The target is a glycosyltransferase from Enterobacteriaceae.

Target sequence: MKNIAFIITKSEIGGAQTWVNEIANLMKDDCNVYLITSDDGWLTQSNNFHGVYIIPGVKKYFSVSAYFKLIKFLRDNKITSLVASSANAGIYARLAKLACRFNCVYVSHGWSCLYNGDDLKIFFL

Starting nanobody, numbered sequentially along the chain: QVQLVESGGGLVQAGGSLRLSCAASGAIVGKLSITWFRQAPGKEREFVAAVYAGSSGTTYLPSVKGRFTISRDNAKNTVYLQMSSLKPEDTAVYYCGGYEIENGVIKHKYRYWGQGTQVTVSS

The two are predicted to dock like this:
Amino acid sequence: MKNIAFIITKSEIGGAQTWVNEIANLMKDDCNVYLITSDDGWLTQSNNFHGVYIIPGVKKYFSVSAYFKLIKFLRDNKITSLVASSANAGIYARLAKLACRFNCVYVSHGWSCLYNGDDLKIFFL
Amino acid sequence: QVQLVESGGGLVQAGGSLRLSCAASGAIVGKLSITWFRQAPGKEREFVAAVYAGSSGTTYLPSVKGRFTISRDNAKNTVYLQMSSLKPEDTAVYYCGGYEIENGVIKHKYRYWGQGTQVTVSS
Repeated sequence: MKNIAFIITKSEIGGAQTWVNEIANLMKDDCNVYLITSDDGWLTQSNNFHGVYIIPGVKKYFSVSAYFKLIKFLRDNKITSLVASSANAGIYARLAKLACRFNCVYVSHGWSCLYNGDDLKIFFL
Repeated sequence: QVQLVESGGGLVQAGGSLRLSCAASGAIVGKLSITWFRQAPGKEREFVAAVYAGSSGTTYLPSVKGRFTISRDNAKNTVYLQMSSLKPEDTAVYYCGGYEIENGVIKHKYRYWGQGTQVTVSS
């Protein structure tokens, strides 16, 4: 069973959070789906995630502490794919590629970026 | 250990108001994420409203948004659910459930539960 994580900076309800929750609901029976975000909130209440990890620093533009916490989580849970749903989350996901092996997908909710393995694809939503 | 105790239920006329309390012991309520649920006879348990540990955020079931208000009183170590404009369909046993965040991890959502308080809304 594949281990997939979503990283998004905020857990309060919004378009991006709703999208993440809907995709997690579709995948939860086929994958171990994880959520990484900055705080407890609407999205972390969802039953669609196998696990939830709160890293407050991911909402900041740059945090070394948040980066190392992210790396530890990705390794400890053997995450094979990371889906980033904001610009800041995308920065942390790309930096994590320096230390971990996983497929990276980036989604922007004015335009979308699909990143599979080392390739980056951008989609507009 | 950590205990949650609900109170404030009762019988009320449609259009009326009630305030439910979820009193915590064995933990500081400000460090708990607390959710109110309700269950009517023969139906599945339904999410109503939540407050979150370390956050000022709240979430409401759409059908109660604008009528119900959830709040935290740290001095009394209690979470309240203020219910207004009550309707017969709000009739249910109301439960509070809670959990902690430990080192950034939510290991067991709703580890703690109260025994419930009956709310009955008559026509």

Nothing here rests on a binding measurement; every structure and outcome is a prediction.

## Trial 1: G104N

The predicted result of G104N is a setback. In the parent, here the starting design, G104 of CDR3 forms a hydrogen bond with target I54, backbone to backbone. With asparagine in its place, the binder cannot be positioned reliably on the target, so there are no new contacts to compare. Asparagine can in principle make the same backbone bond, and the cause of the loss is unclear. The edit is dropped.

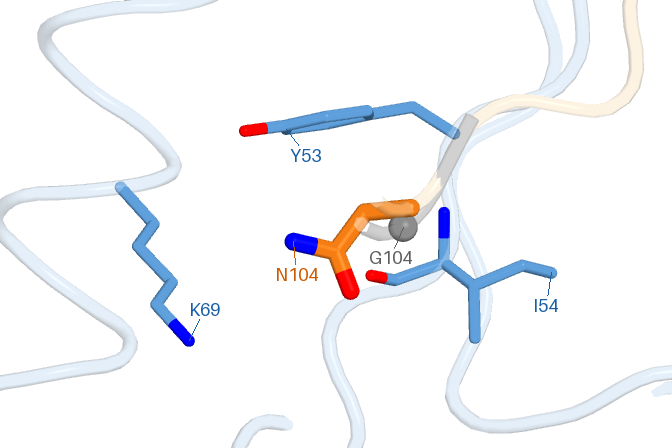
G104N near target Y53, I54 and K69, with the old side chain in gray, the new one in orange and target residues in blue. These views use one predicted model apiece and draw its polar contacts as dashes; the text follows the consensus of the predictions, so the two can differ.

## Trial 2: G54R

The G54R edit is predicted to boost affinity for the target. Binder G54, in CDR2, has no persistent contact. Arginine reaches out to form a salt bridge with target D39 and lies against D39 and P56, while the backbone of binder residues A53, R54 and S55 now hydrogen-bonds to target D40. Binder F47 also meets target Q45, although binder Y99 lets go of D40 and K109 loses its bond to the Q45 backbone.

Adjacent aspartates make this target loop a natural partner for a positive side chain, and the charge pairing probably helps settle CDR2 against it. The variant becomes the parent.

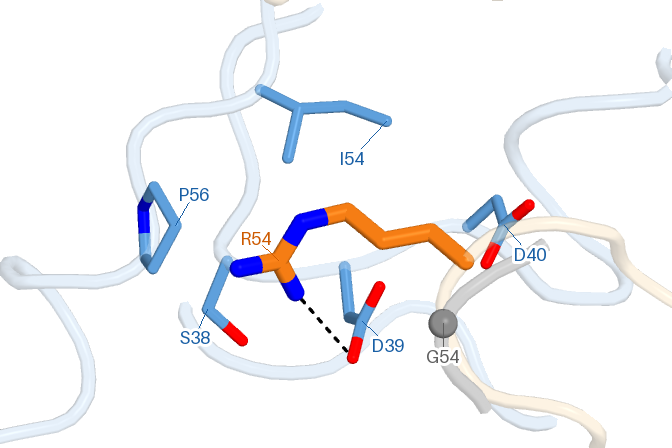
G54R beside target D39, D40, I54 and P56.

## Trial 3: Y52F

With Y52F on the binder, predicted binding falls far below that of the parent. Y52 of CDR2 rests against target D40, G41, W42 and Q45 and hydrogen-bonds to the W42 backbone. Phenylalanine touches the same residues but lacks the hydroxyl, and that bond disappears. So do the backbone bonds from binder A53, R54 and S55 to target D40.

Ring packing alone seems insufficient here. The hydroxyl may suit these polar surroundings and help position the rest of the loop. Y52 stays.

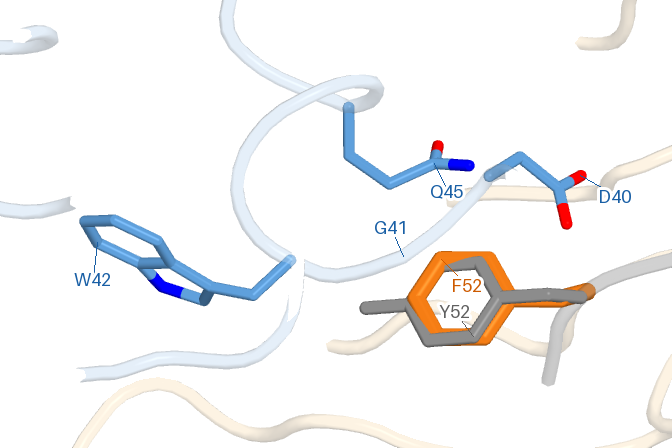
Y52F among target D40, G41, W42 and Q45.

## Trial 4: R54S

R54S leaves the nanobody a weaker binder in the prediction. Serine still hydrogen-bonds to target D39 and to the backbone of D40, but it gives up the arginine's salt bridge and its packing against D39 and P56. Binder A53 and S55 lose their bonds to D40, while binder Y99 regains contact with it.

A short, neutral hydrogen-bonding group appears to be a poor substitute for a long, charged one at this acidic loop. The parent keeps R54.

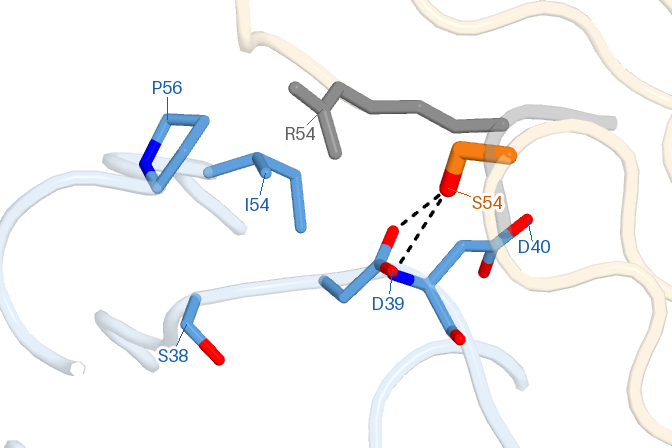
R54S next to target D39, D40 and P56.

## Trial 5: G104N with R54 present

Versus the parent, the G104N variant is predicted to be the stronger binder. N104 preserves the glycine's backbone bond with target I54 and adds side-chain packing on that residue. Binder R54 shifts its own packing from target P56 to I54, so CDR2 and CDR3 now converge on the same spot.

This edit was a setback in trial 1, and the two parents differ only by G54R. A plausible reading is that the asparagine pays off once arginine has anchored the neighboring loop. N104 is carried forward.

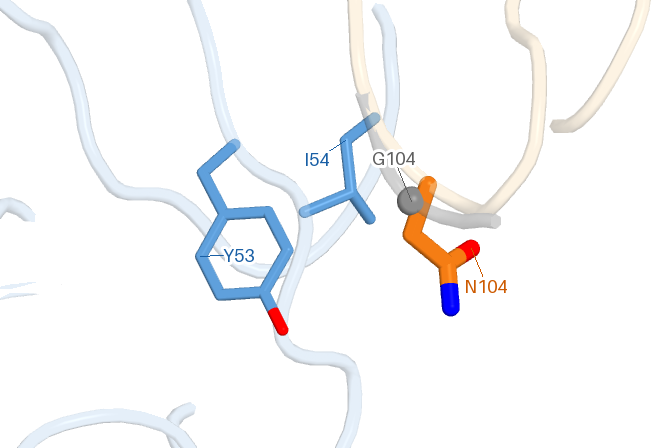
G104N against target Y53 and I54.

## Trial 6: I106L

Following I106L, the modelled complex shows greatly impaired binding. Both isoleucine and leucine at this CDR3 position pair their backbone with target V52 and pack against it. The differences lie elsewhere: binder A53 and S55 lose hydrogen bonds to target D40, and binder Y99 comes away from T44.

The local contacts do not explain so large a drop. The two side chains are isomers, which suggests that shape matters here, perhaps through its effect on nearby residues. The edit is discarded.

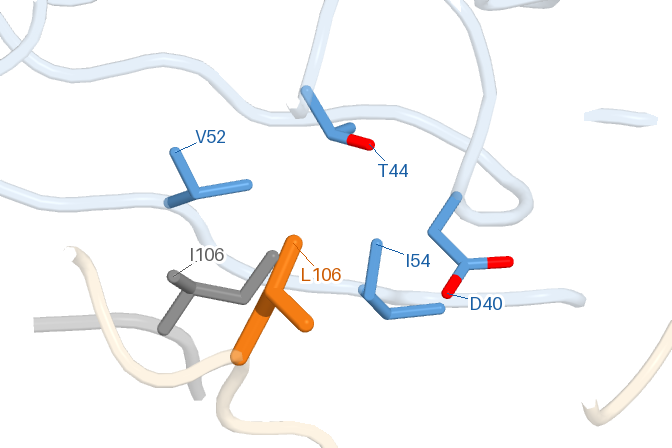
I106L with target D40, T44, V52 and I54.

## Trial 7: V29I/V105Y/K107N/H108N

Taken together, V29I/V105Y/K107N/H108N is a predicted improvement. In CDR3, V105 touches only target Y53, whereas tyrosine spreads across G51, V52, Y53 and F73. H108 merely grazes target H50, but N108 packs against F49 and H50 and forms a backbone-to-backbone bond with H50. Binder residue 107 remains at the fringe of H50, and residue 29 in CDR1 has no lasting contact in either form. CDR2 gives up some of its contact with target D39, D40 and W42.

The larger ring plausibly covers more of an aromatic patch, while the new backbone bond extends the pairing of CDR3 along the target strand. No edit is tested alone, so the gain belongs to the set, and all four enter the parent.

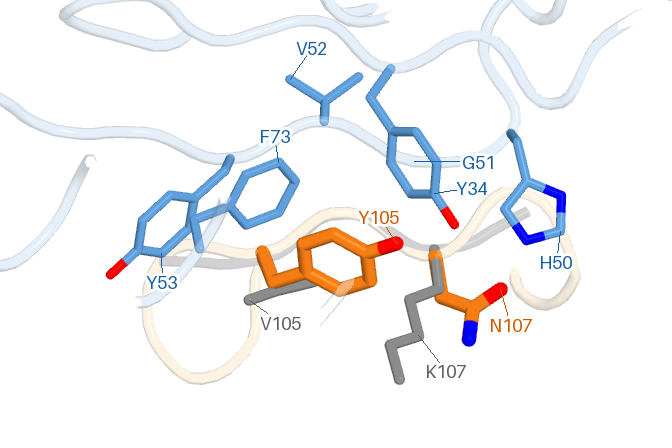
V105Y and K107N near target H50, G51, V52, Y53 and F73.

## Trial 8: Y99S/I106Y/R111L

The Y99S/I106Y/R111L edits, all in CDR3, raise the computed affinity. Binder Y99 hydrogen-bonds to target D40 and T44 and packs on D40 and Q45; the much smaller serine simply bonds to Q45. Y106 retains the backbone pairing and packing with target V52 and also reaches D40, both touching it and hydrogen-bonding to it. L111 keeps the arginine's contact with target N47 but not its bonds to the backbone of T44, Q45 and S46.

Around target Q45, binder T35 gains a hydrogen bond and packing, and Y52 moves into contact as F47 moves out. Binder S33 loses its bond to D40, and Y52 its bond to the W42 backbone.

In effect, a tyrosine meets D40 from a new position, possibly using room freed at 99. The individual contributions cannot be separated, and all three edits are kept.

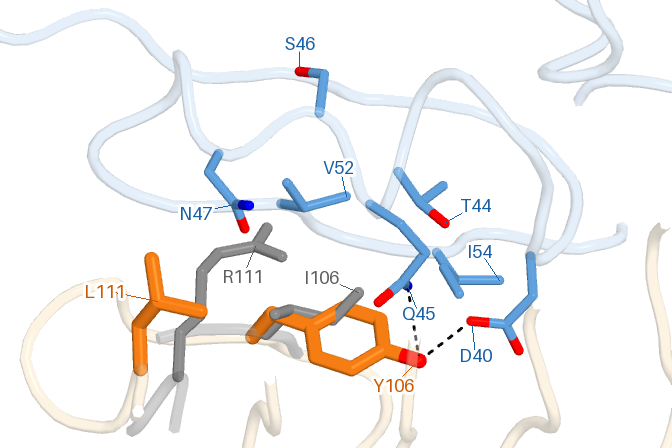
I106Y and R111L alongside target D40, T44, Q45, N47 and V52.

## Trial 9: N108E

With N108E on the binder, predicted binding is about level with the parent. Glutamate maintains the backbone bond and packing with target H50 and adds a further hydrogen bond to it, while binder S99 loses its bond to target Q45.

These changes may offset each other, or the position may depend mainly on its backbone, which either residue supplies. The parent retains N108.

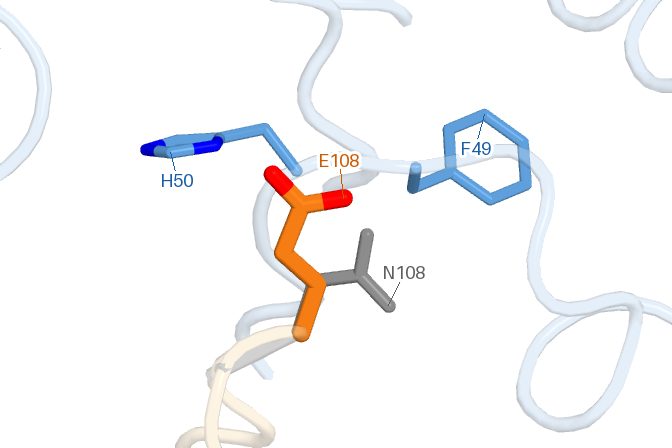
N108E beside target F49 and H50.

## Trial 10: Y52R/Y106H/N108T

Y52R/Y106H/N108T leaves the nanobody a much weaker binder by prediction. No dependable bound arrangement emerges, so only the old contacts can be described. Binder Y52 lies on target D40, G41 and Q45, Y106 spans D40 and V52, and N108 pairs with H50.

Arginine replaces a flat aromatic ring with a flexible charged chain, and histidine has less reach than tyrosine. Altering both tyrosines around D40 could account for the loss, though threonine may contribute too. None of the edits is kept.

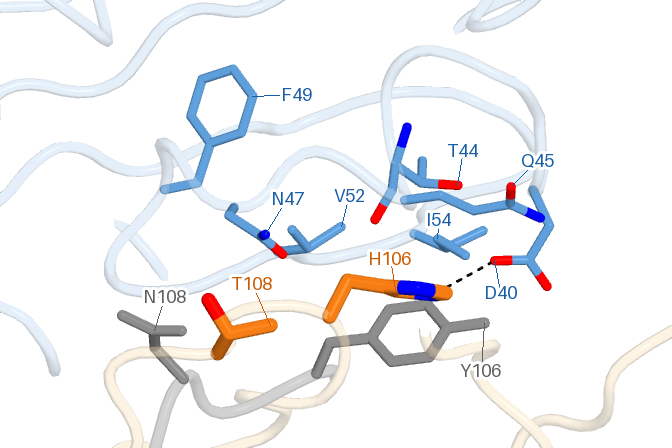
Y106H and N108T near target D40, F49 and V52.

## Trial 11: S33K/Y106F/L111N

Compared with the parent, the S33K/Y106F/L111N variant is expected to bind far more weakly. Again the model finds no trustworthy placement. In the parent, S33 of CDR1 just brushes target D40 and Q45, Y106 hydrogen-bonds to D40, and L111 rests on N47.

Phenylalanine cannot make that hydrogen bond, lysine may crowd the space beside D40, and asparagine offers less nonpolar surface than leucine. Any of these could be responsible. The parent is unchanged.

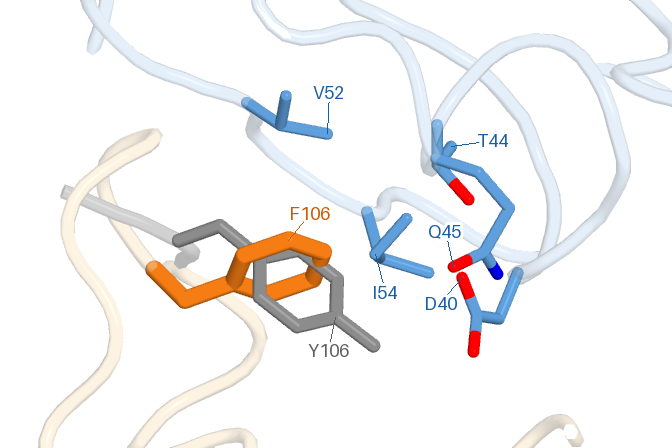
Y106F with target D40, Q45 and V52.

## Trial 12: R54T

After R54T, the complex shows severely impaired binding in the model. In this parent, binder R54 forms salt bridges with target D39 and D40 and packs against target I54. Threonine offers only a hydrogen bond to D40. In CDR3, S99 also loses its bond to target Q45, and N104 loses a bond to the I54 backbone.

As with serine, a small hydroxyl side chain does not replace arginine. Charge and length probably both count, letting one residue engage the acidic loop and the adjoining strand. R54 is retained.

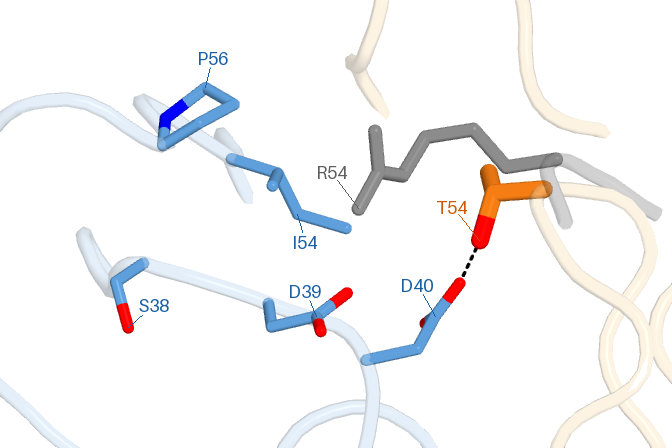
R54T facing target D39, D40 and I54.

## Trial 13: T35R/N104G/L111Y

The computed verdict on T35R/N104G/L111Y is a large setback. The variant yields no reliable complex. In the parent, T35 of CDR1 fits against target Q45 and hydrogen-bonds to it, N104 packs on target Y53 and I54 and bonds to the I54 backbone, and L111 touches N47.

Glycine removes the side-chain contacts at 104, while arginine and tyrosine add bulk where smaller residues already reach the target. Crowding is a reasonable guess, but no single edit can be blamed. All three are dropped.

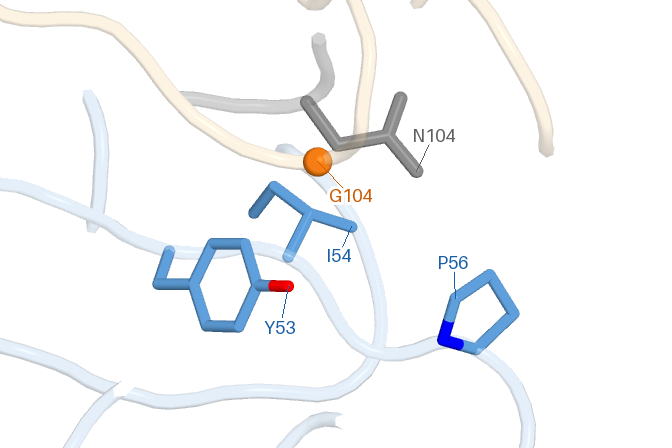
N104G near target Y53, I54 and P56.

## Trial 14: K31S/Y106I/N107P

The K31S/Y106I/N107P edits are predicted to compromise affinity heavily. Binder residue 31 has no regular contact before or after, and residue 107 still only skims target H50. I106 holds on to target V52 but no longer reaches D40. Binder R54 loses its salt bridge to D40, T35 its packing on Q45, and N104 a bond to the I54 backbone. New contacts from binder S33 to D40, and from Y52 and T59 to target W42, do not compensate.

Isoleucine served at 106 while Y99 was present; with S99, neither position supplies a tyrosine to D40. Proline could also distort the paired stretch of CDR3. The parent stands.

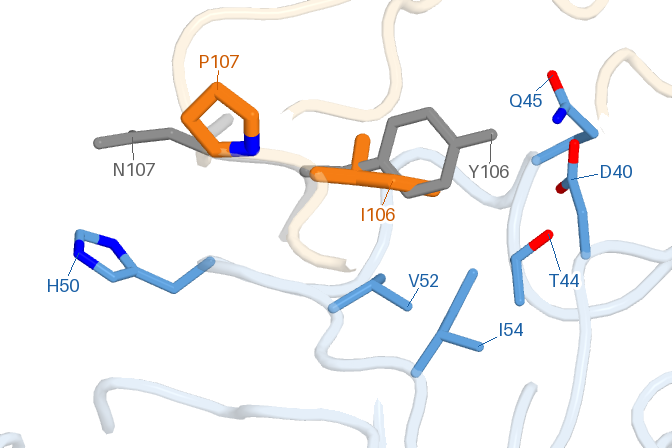
Y106I and N107P beside target D40, H50 and V52.

## Trial 15: Y52F/N104G/Y110E/L111R

With Y52F/N104G/Y110E/L111R on the binder, predicted binding is down relative to the parent. F52 preserves the packing on target D40, G41 and Q45. G104 keeps the backbone pairing with target I54 but loses the asparagine's packing and extra hydrogen bond. Residue 110 has no consistent contact either way, and R111 trades packing on target N47 for hydrogen bonds to N47 and the Q45 backbone. Binder N108 and K109 gain contacts with target S46 and H50, respectively.

Although unedited, binder R54 loses its salt bridges and its contact with I54. That may be the main cost, but which edit causes it is unresolved. The set is not adopted.

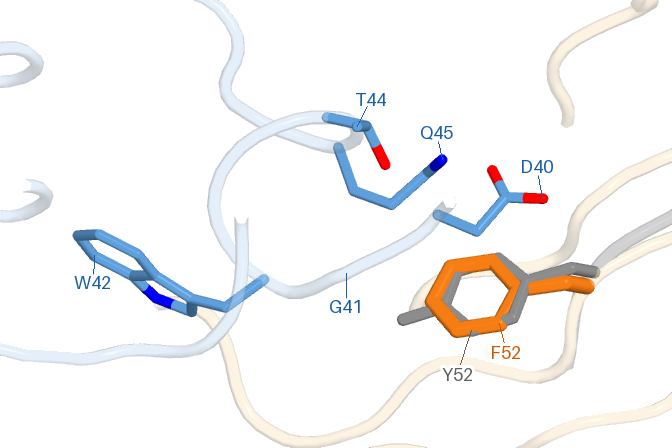
Y52F against target D40, G41 and Q45.

## The best design

The best design is the one from trial 8, which has a confidently modelled interface and is predicted to bind far better than the starting nanobody. It carries V29I/G54R/Y99S/G104N/V105Y/I106Y/K107N/H108N/R111L.

Final sequence: QVQLVESGGGLVQAGGSLRLSCAASGAIIGKLSITWFRQAPGKEREFVAAVYARSSGTTYLPSVKGRFTISRDNAKNTVYLQMSSLKPEDTAVYYCGGSEIENNYYNNKYLYWGQGTQVTVSS

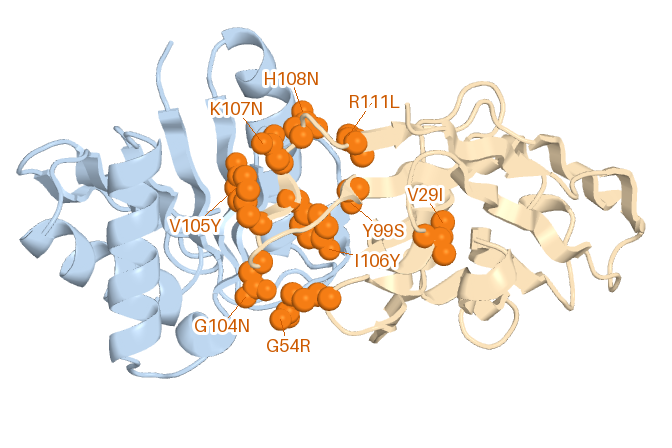
The whole final complex, with the target in pale blue, the binder in pale orange and the side chains that differ from the start as orange spheres.

## What this target wants

The predictions favor a binder that grips the acidic D39–D40 loop while running CDR3 along the target from H50 to I54. At the loop, they favor a long positive side chain at binder position 54 and tyrosine at 52. Along the strand, binder positions 104, 106 and 108 supply backbone hydrogen bonds. Asparagine at 104 is favored with R54 in place, and 108 accepts asparagine or glutamate.

With support only from combined edits, the models also prefer a broad aromatic at 105, over target Y53 and F73, and a tyrosine at 106 that reaches D40, accompanied by serine at 99. The small polar side chains of binder T35 and S99 meet target Q45. At the edges, binder L111 and framework W113 cover target N47, and framework F47 rests on target W42.

The predictions argue against small neutral residues at 54, removing the hydroxyl at 52, and exchanging isoleucine for leucine at 106. Long positive residues at 33, 35 or 52 and proline at 107 appear only in unfavorable combinations, so they warrant caution, though none is shown to be harmful alone.